# Fitting a helical minibinder to a DUF1499 domain

How can a small helical protein grip a surface where greasy side chains, charges and backbone polar groups lie side by side? Covering hydrocarbon is usually rewarding, but any polar group taken from water needs a new partner. Our target, a DUF1499 domain-containing protein from a Pseudomonadota bacterium, poses this problem at a site built largely from loops, with strand and helix alongside.

All the structures and binding effects here are computed, and none is measured.

Target: MTRIPPLVTHTIRPNYVCSQKDTSRFHYIDPLPCGEVPELTFARVRTELLQMPRTVILEATDEYLHVLCRSLIFRFPDDLKCLLCEREGVIHVGSSSRYGFYDLGVNRRRVDKLRRRLQAS

Starting binder, 71 residues: MSERERRARELIEELLDSPQFREALRYIRERIRAGDFSPEFRRHAVSLAMALLNFLEELIEILEEDEEEEQ

This is the structural model for those sequences.
Amino acid sequence: MTRIPPLVTHTIRPNYVCSQKDTSRFHYIDPLPCGEVPELTFARVRTELLQMPRTVILEATDEYLHVLCRSLIFRFPDDLKCLLCEREGVIHVGSSSRYGFYDLGVNRRRVDKLRRRLQAS
Amino acid sequence: MSERERRARELIEELLDSPQFREALRYIRERIRAGDFSPEFRRHAVSLAMALLNFLEELIEILEEDEEEEQ
Repeated sequence: MTRIPPLVTHTIRPNYVCSQKDTSRFHYIDPLPCGEVPELTFARVRTELLQMPRTVILEATDEYLHVLCRSLIFRFPDDLKCLLCEREGVIHVGSSSRYGFYDLGVNRRRVDKLRRRLQAS
Repeated sequence: MSERERRARELIEELLDSPQFREALRYIRERIRAGDFSPEFRRHAVSLAMALLNFLEELIEILEEDEEEEQ
């Protein structure tokens, strides 16, 4: 995304999940755990996302990651963003579709897949 | 039943039980019954169709994994 603001915007579409506070229960998803060394866990999140198909980084810092995910055939674009929050001991996550009103669960499934990859022994 | 087949079934069941999907179908049915073919209705219908195509792509990926294995 793009966006910077002067003033506004935006579009509020119901095709997303997010771990941040005040997210409605239909869209809420648990944040990712930070692990013993938060910075290393966040670096691992980046590595795991790059191993997932059709995922490219749009922006990355030591505390923030924004990737674009595209579907296999029609290349529908979704944004996945992660924010390291050491104060809360978690990595907040949000996944949203760029187009349309419906995602039929794809964004939740994407975050759940990432979570499982991070938990793999 | 294979692991791939179980995952595919779970994905389909998740869709069929989804409140978002049920609400979308109800909206579409109600607009069609009311004769509403406005641009707004058409945008919603196209959005649902595109989301279903994306869902089918996920299902295809699961069913095709057998050859390469998830790994």

Each variant carries one substitution and is compared with the parent, the best design so far. Only a variant predicted to be better replaces it.

## L to Q at position 52

Q: Is predicted binding enhanced by L to Q at position 52?

A: No, it is greatly diminished. Binder L52, in helix 3, rests against target L104, and so does glutamine. Since the contact survives, the likely cost is a polar amide in greasy surroundings.

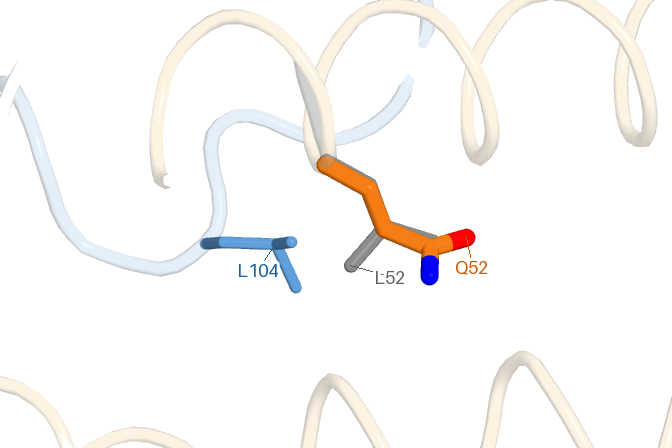
L to Q at position 52 beside target L104, with the old side chain gray, the new one orange and target residues blue. Only one of the repeated predictions is pictured each time, with dashes for its possible hydrogen bonds; a bond that most other predictions lack is treated as absent in the text.

## E to L at position 61

Q: Would you expect L in place of E at position 61 to make a weaker binder?

A: Yes, it is predicted to be weaker. Binder E61, late in helix 3, forms a salt bridge with target R54 and touches target L72. Leucine cannot pair with a charge and finds no lasting contact. Binder E57 also loses hydrogen bonds to target S71 and the F74 backbone, so the damage seems to spread.

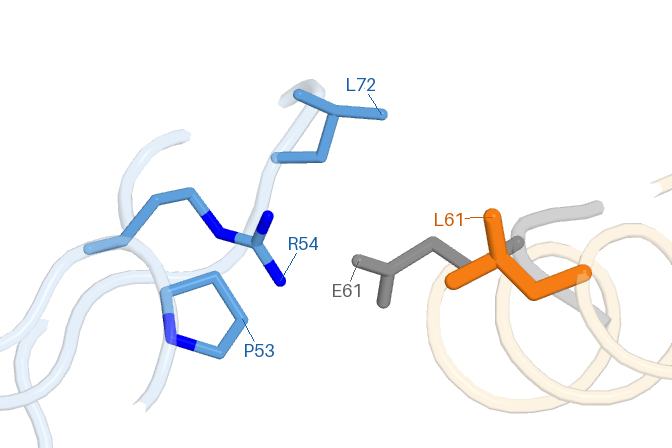
E to L at position 61, with target P53, R54 and L72.

## A to M at position 24

Q: Does A to M at position 24 favour or disfavour binding?

A: It disfavours predicted binding. Binder A24, in helix 2, sits against target Y102. Methionine reaches target L104 as well, but binder L48 loses its own contact there. The larger side chain may simply crowd out a well-placed neighbour.

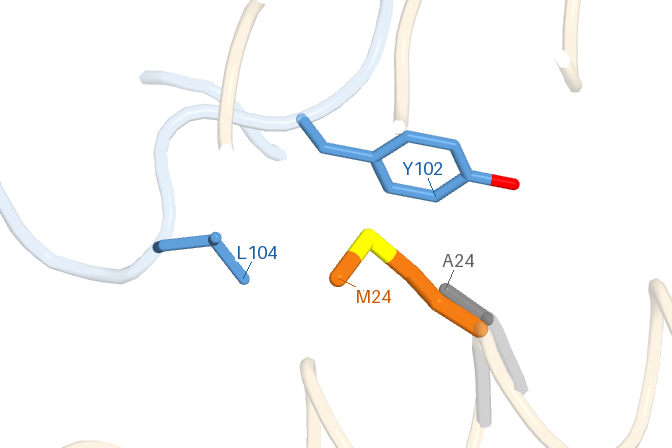
A to M at position 24, with target Y102 and L104.

## E to N at position 57

Q: Does E to N at position 57 leave binding better or worse than the parent's?

A: Worse, by prediction. From helix 3, binder E57 lies along target L72, I73 and F74, hydrogen-bonding to their backbone and to target S71. A carboxylate suits such a loop, where backbone NH groups can donate to it. The shorter, neutral asparagine keeps only a contact with I73, which probably explains the loss.

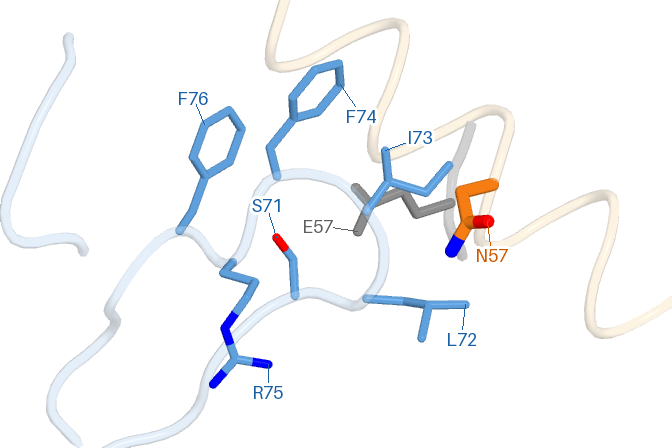
E to N at position 57, with target S71 through F76.

## S to I at position 47

Q: Does S to I at position 47 enhance binding?

A: No, predicted binding falls sharply. Binder S47, in helix 3, nestles against target G100 and Y102 and hydrogen-bonds to the backbone of F101 and Y102. With isoleucine, the complex has no reliable modelled arrangement, so we cannot inspect new contacts. Presumably a branched side chain without a hydroxyl neither fits nor satisfies that backbone.

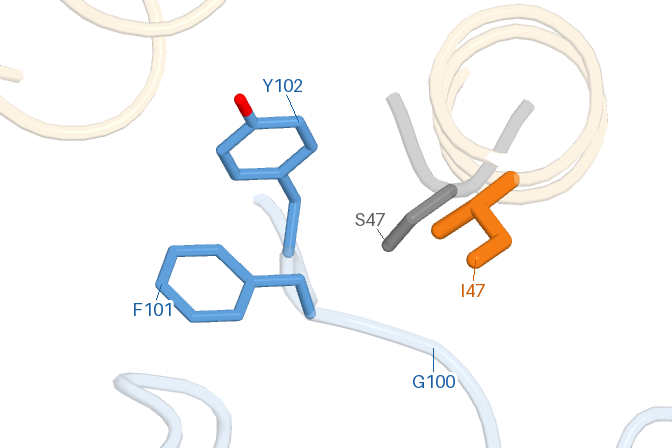
S to I at position 47, with target G100, F101 and Y102.

## E to D at position 57

Q: Can you tell me whether E to D at position 57 weakens the binder?

A: Yes, the prediction is weaker binding. Aspartate keeps the charge and the hydrogen bonds to target S71 and the L72 to F74 backbone, while its packing shifts from F74 to S71. So small a change hardly explains the result, though a shorter side chain may make those bonds with poorer geometry.

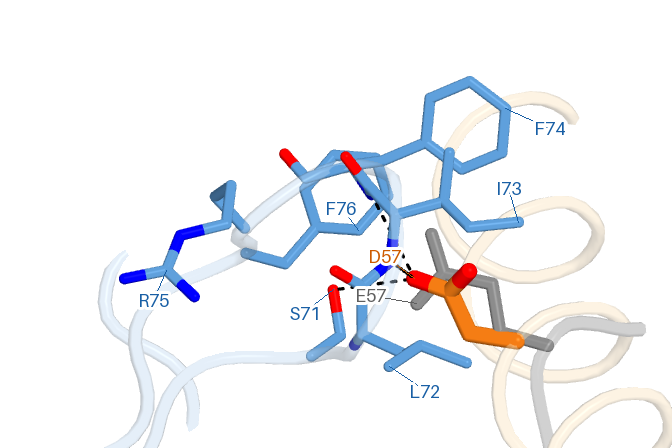
E to D at position 57, with target S71 through F76.

## E to Y at position 58

Q: Is binding favoured or disfavoured by E to Y at position 58?

A: It is strongly disfavoured in the prediction. Binder E58, in helix 3, forms a salt bridge with target R109. Tyrosine lies against that arginine instead, and the bridge from binder E14 to R109 disappears too. Ring contact seems a poor trade for this charge pairing.

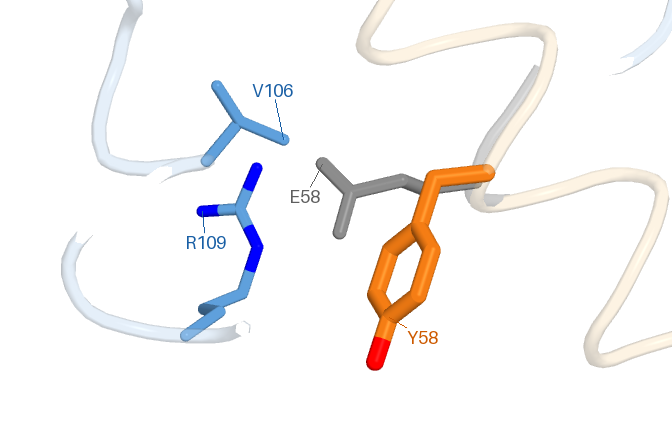
E to Y at position 58, with target V106 and R109.

## L to I at position 52

Q: With L to I at position 52, is binding better or worse?

A: Neither; predicted binding looks about equal, and the parent stays. Isoleucine only grazes target L104, where leucine rests firmly. Recall that glutamine keeps the contact and fares badly. Hydrophobic character therefore seems to matter more here than the contact itself, perhaps for the binder's own packing.

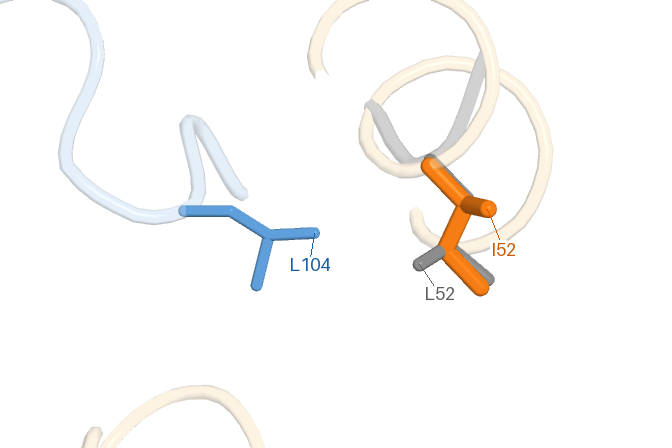
L to I at position 52, with target L104.

## L to I at position 48

Q: Is binding enhanced by L to I at position 48?

A: No, predicted binding is diminished. Binder L48, in helix 3, touches both target Y102 and L104, whereas isoleucine retains only Y102. Branching nearer the backbone apparently leaves it unable to span both.

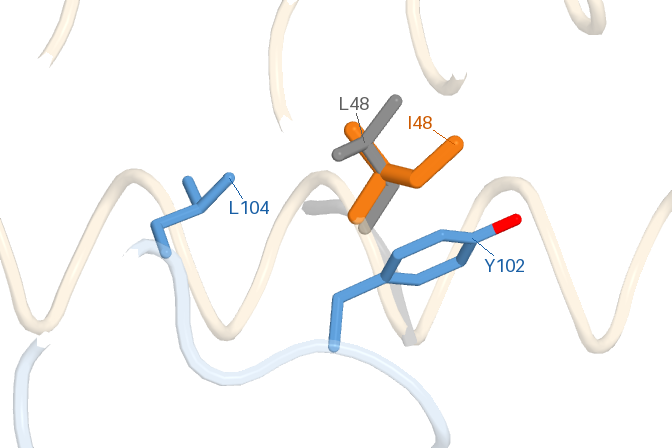
L to I at position 48, with target Y102 and L104.

## E to K at position 57

Q: Might E to K at position 57 make a weaker binder?

A: Yes, a much weaker one by prediction. Lysine touches target L72 and I73 but makes none of glutamate's hydrogen bonds, since its ammonium group cannot accept them. Binder M50 gains contact with target F74, but binder E61 loses its bridge to target R54. Together, the variants at 57 suggest that both negative charge and length matter.

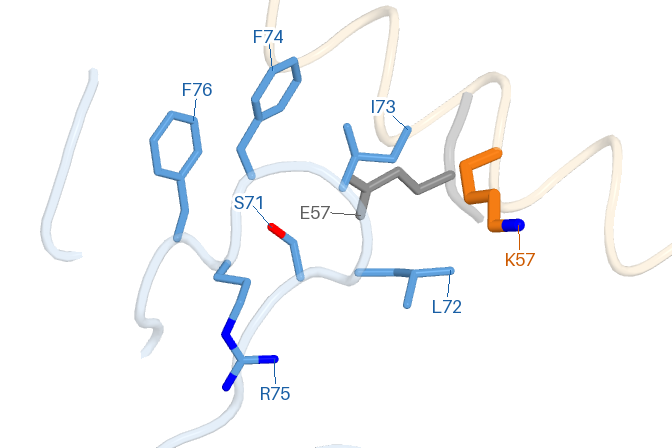
E to K at position 57, with target S71 through F76.

## H to N at position 44

Q: What do you say of H to N at position 44: does it favour binding or disfavour it?

A: It disfavours modelled binding. Binder H44, in helix 3, leans on target F101 and hydrogen-bonds to target Y102. Asparagine merely brushes Y102. Polarity alone seems insufficient without the ring's reach and flat surface.

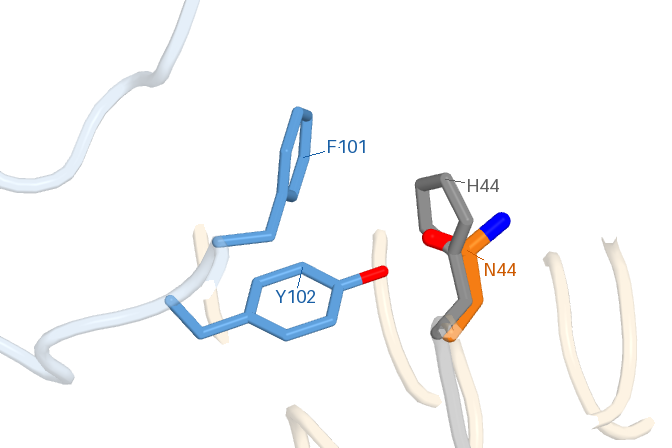
H to N at position 44, with target F101 and Y102.

## M to I at position 50

Q: Is the binder better or worse off with M to I at position 50?

A: Worse, as computed. Both side chains reach from helix 3 to target F76, so the contacts do not explain the difference. Flexible methionine may fit the ring more closely.

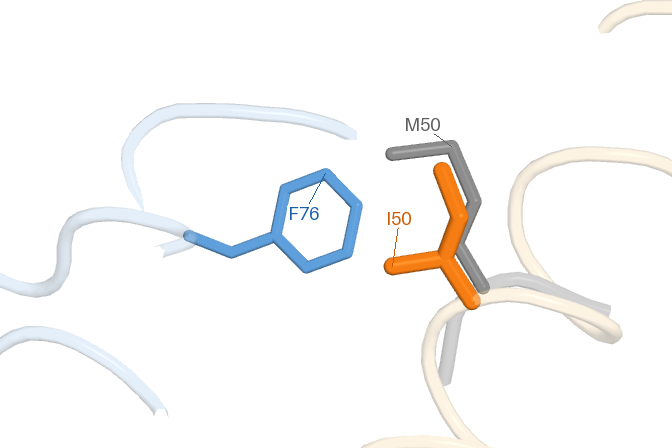
M to I at position 50, with target F76.

## N to Q at position 54

Q: Does N to Q at position 54 enhance binding?

A: Yes, predicted binding is enhanced, and this variant becomes the parent. Binder N54, in helix 3, touches only target F76. Glutamine also reaches target S71 and V106 and hydrogen-bonds to target D78. Binder H44 gains packing against target Y102, while binder E57 gains it against S71 but loses its bond to the L72 backbone. The extra methylene probably brings the amide within reach of a partner.

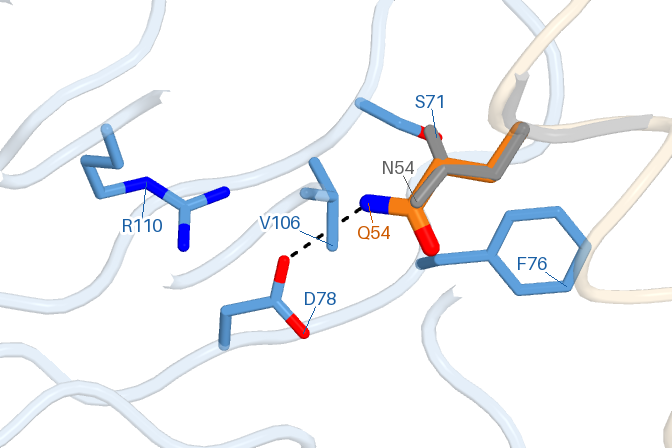
N to Q at position 54, with target S71, F76, D78, V106 and R110.

## Q to E at position 54

Q: I wonder whether Q to E at position 54 makes the binder weaker?

A: Yes, it is predicted to be weaker, so Q54 stays. Glutamate preserves the packing against target S71, F76 and V106, but replaces the hydrogen bond to target D78 with a nearby like charge. With the shapes so similar, repulsion and the missing donor are the likely causes.

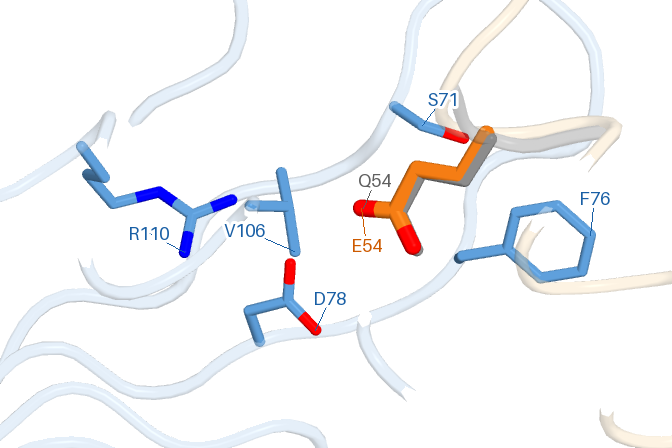
Q to E at position 54, with target S71, F76, D78, V106 and R110.

## F to M at position 41

Q: Does F to M at position 41 work for binding or against it?

A: It does neither in the prediction, and the parent keeps F41. Neither side chain at this helix 3 position holds a contact with the target, so the interface probably notices little.

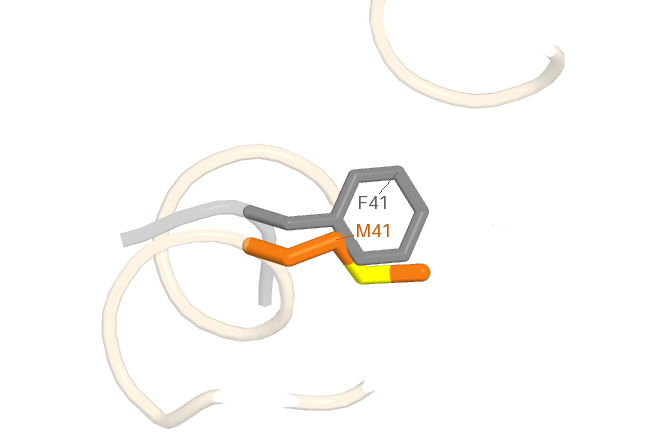
F to M at position 41, with no target residue near enough to draw.

## E to R at position 61

Q: Tell me, does E to R at position 61 leave binding better or worse?

A: Far worse, by prediction. The salt bridge with target R54 gives way to positive charge facing positive charge, and binder E57 loses its packing against target S71. Leucine only removes the attraction, while arginine adds repulsion, which may explain its larger penalty.

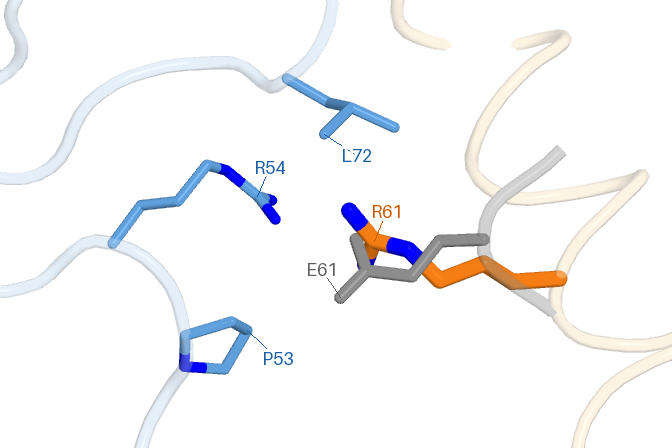
E to R at position 61, with target P53, R54 and L72.

## R to F at position 43

Q: Is binding enhanced by R to F at position 43?

A: Yes, predicted binding is enhanced, and this variant is the new parent. Binder R43, in helix 3, has no lasting target contact. Phenylalanine settles against target R13, G100 and F101, while binder Q20 trades a hydrogen bond to the target P14 backbone for packing against that proline. The ring probably helps by covering unused surface, and removing a positive charge near R13 may contribute.

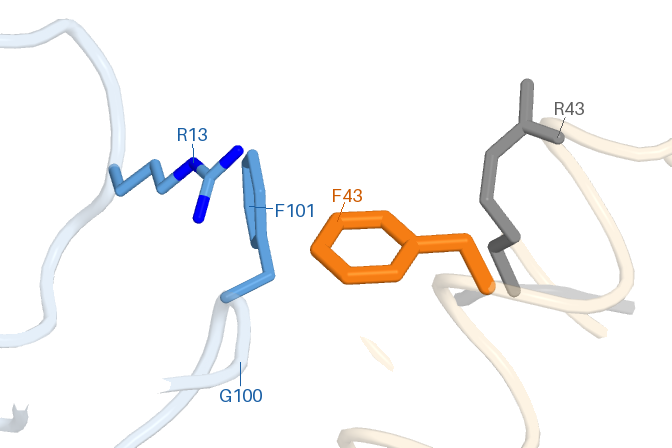
R to F at position 43, with target R13, G100 and F101.

## L to R at position 15

Q: Would L to R at position 15 give us a weaker binder?

A: Yes, predicted binding is far weaker, and the substitution is dropped. Binder L15, in helix 1, rests on target L104. Arginine touches target L104 and G105 and hydrogen-bonds to their backbone, but it brings positive charge close to target R109, which loses its bridge to binder E14. The new bonds apparently cannot repay that disruption.

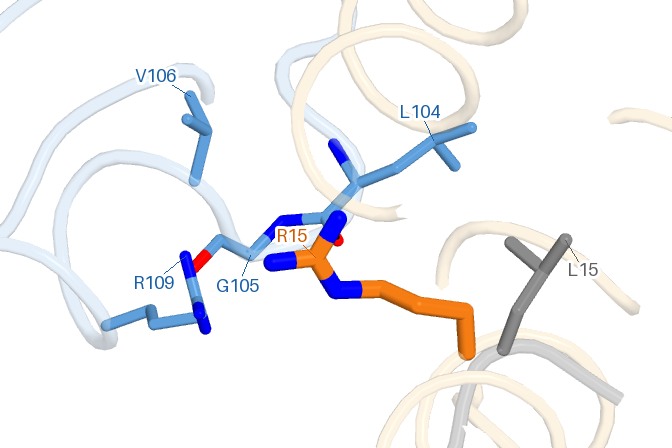
L to R at position 15, with target L104, G105, V106 and R109.

## What the target wants

The best design carries N to Q at position 54 and R to F at position 43. It is predicted to bind far better than the starting design, with a confidently modelled interface.

Final binder: MSERERRARELIEELLDSPQFREALRYIRERIRAGDFSPEFRFHAVSLAMALLQFLEELIEILEEDEEEEQ

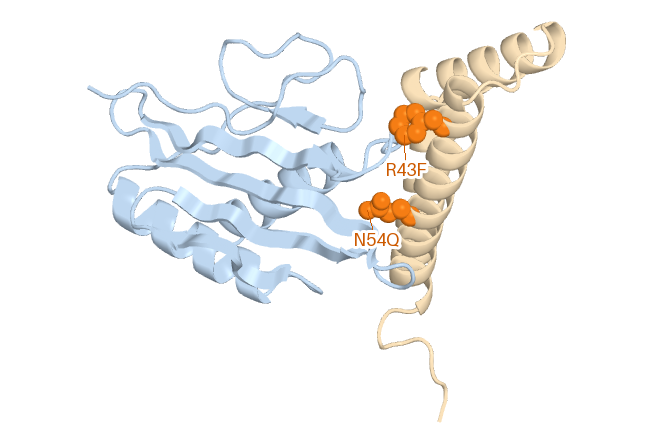
The final complex, with the target pale blue, the binder pale orange and the side chains that differ from the start as orange spheres.

The predictions favour an interface carried mainly by helix 3. Around target Y102 and L104, they prefer leucine at binder positions 15 and 48, a small alanine at 24, and leucine or isoleucine at 52. Along target G100 to Y102, they favour phenylalanine at 43, histidine at 44 and a small, hydrogen-bonding serine at 47. Against target F76, methionine at 50 is preferred to isoleucine.

For the polar contacts, the predictions favour glutamine at 54 to reach target D78, and glutamate at 57 for the target's S71 to F74 stretch, at 58 for R109 and at 61 for R54. Binder L11, E14, Q20, F21, A51 and L53 also make modelled contacts, but their preferences are untested.

The predictions argue against positive charge at 15, 57 or 61, negative charge at 54, a polar side chain at 52, extra bulk at 24 or 47, and shortening 57. An added contact seems to help only when it suits the local charge and spares the important contacts around it.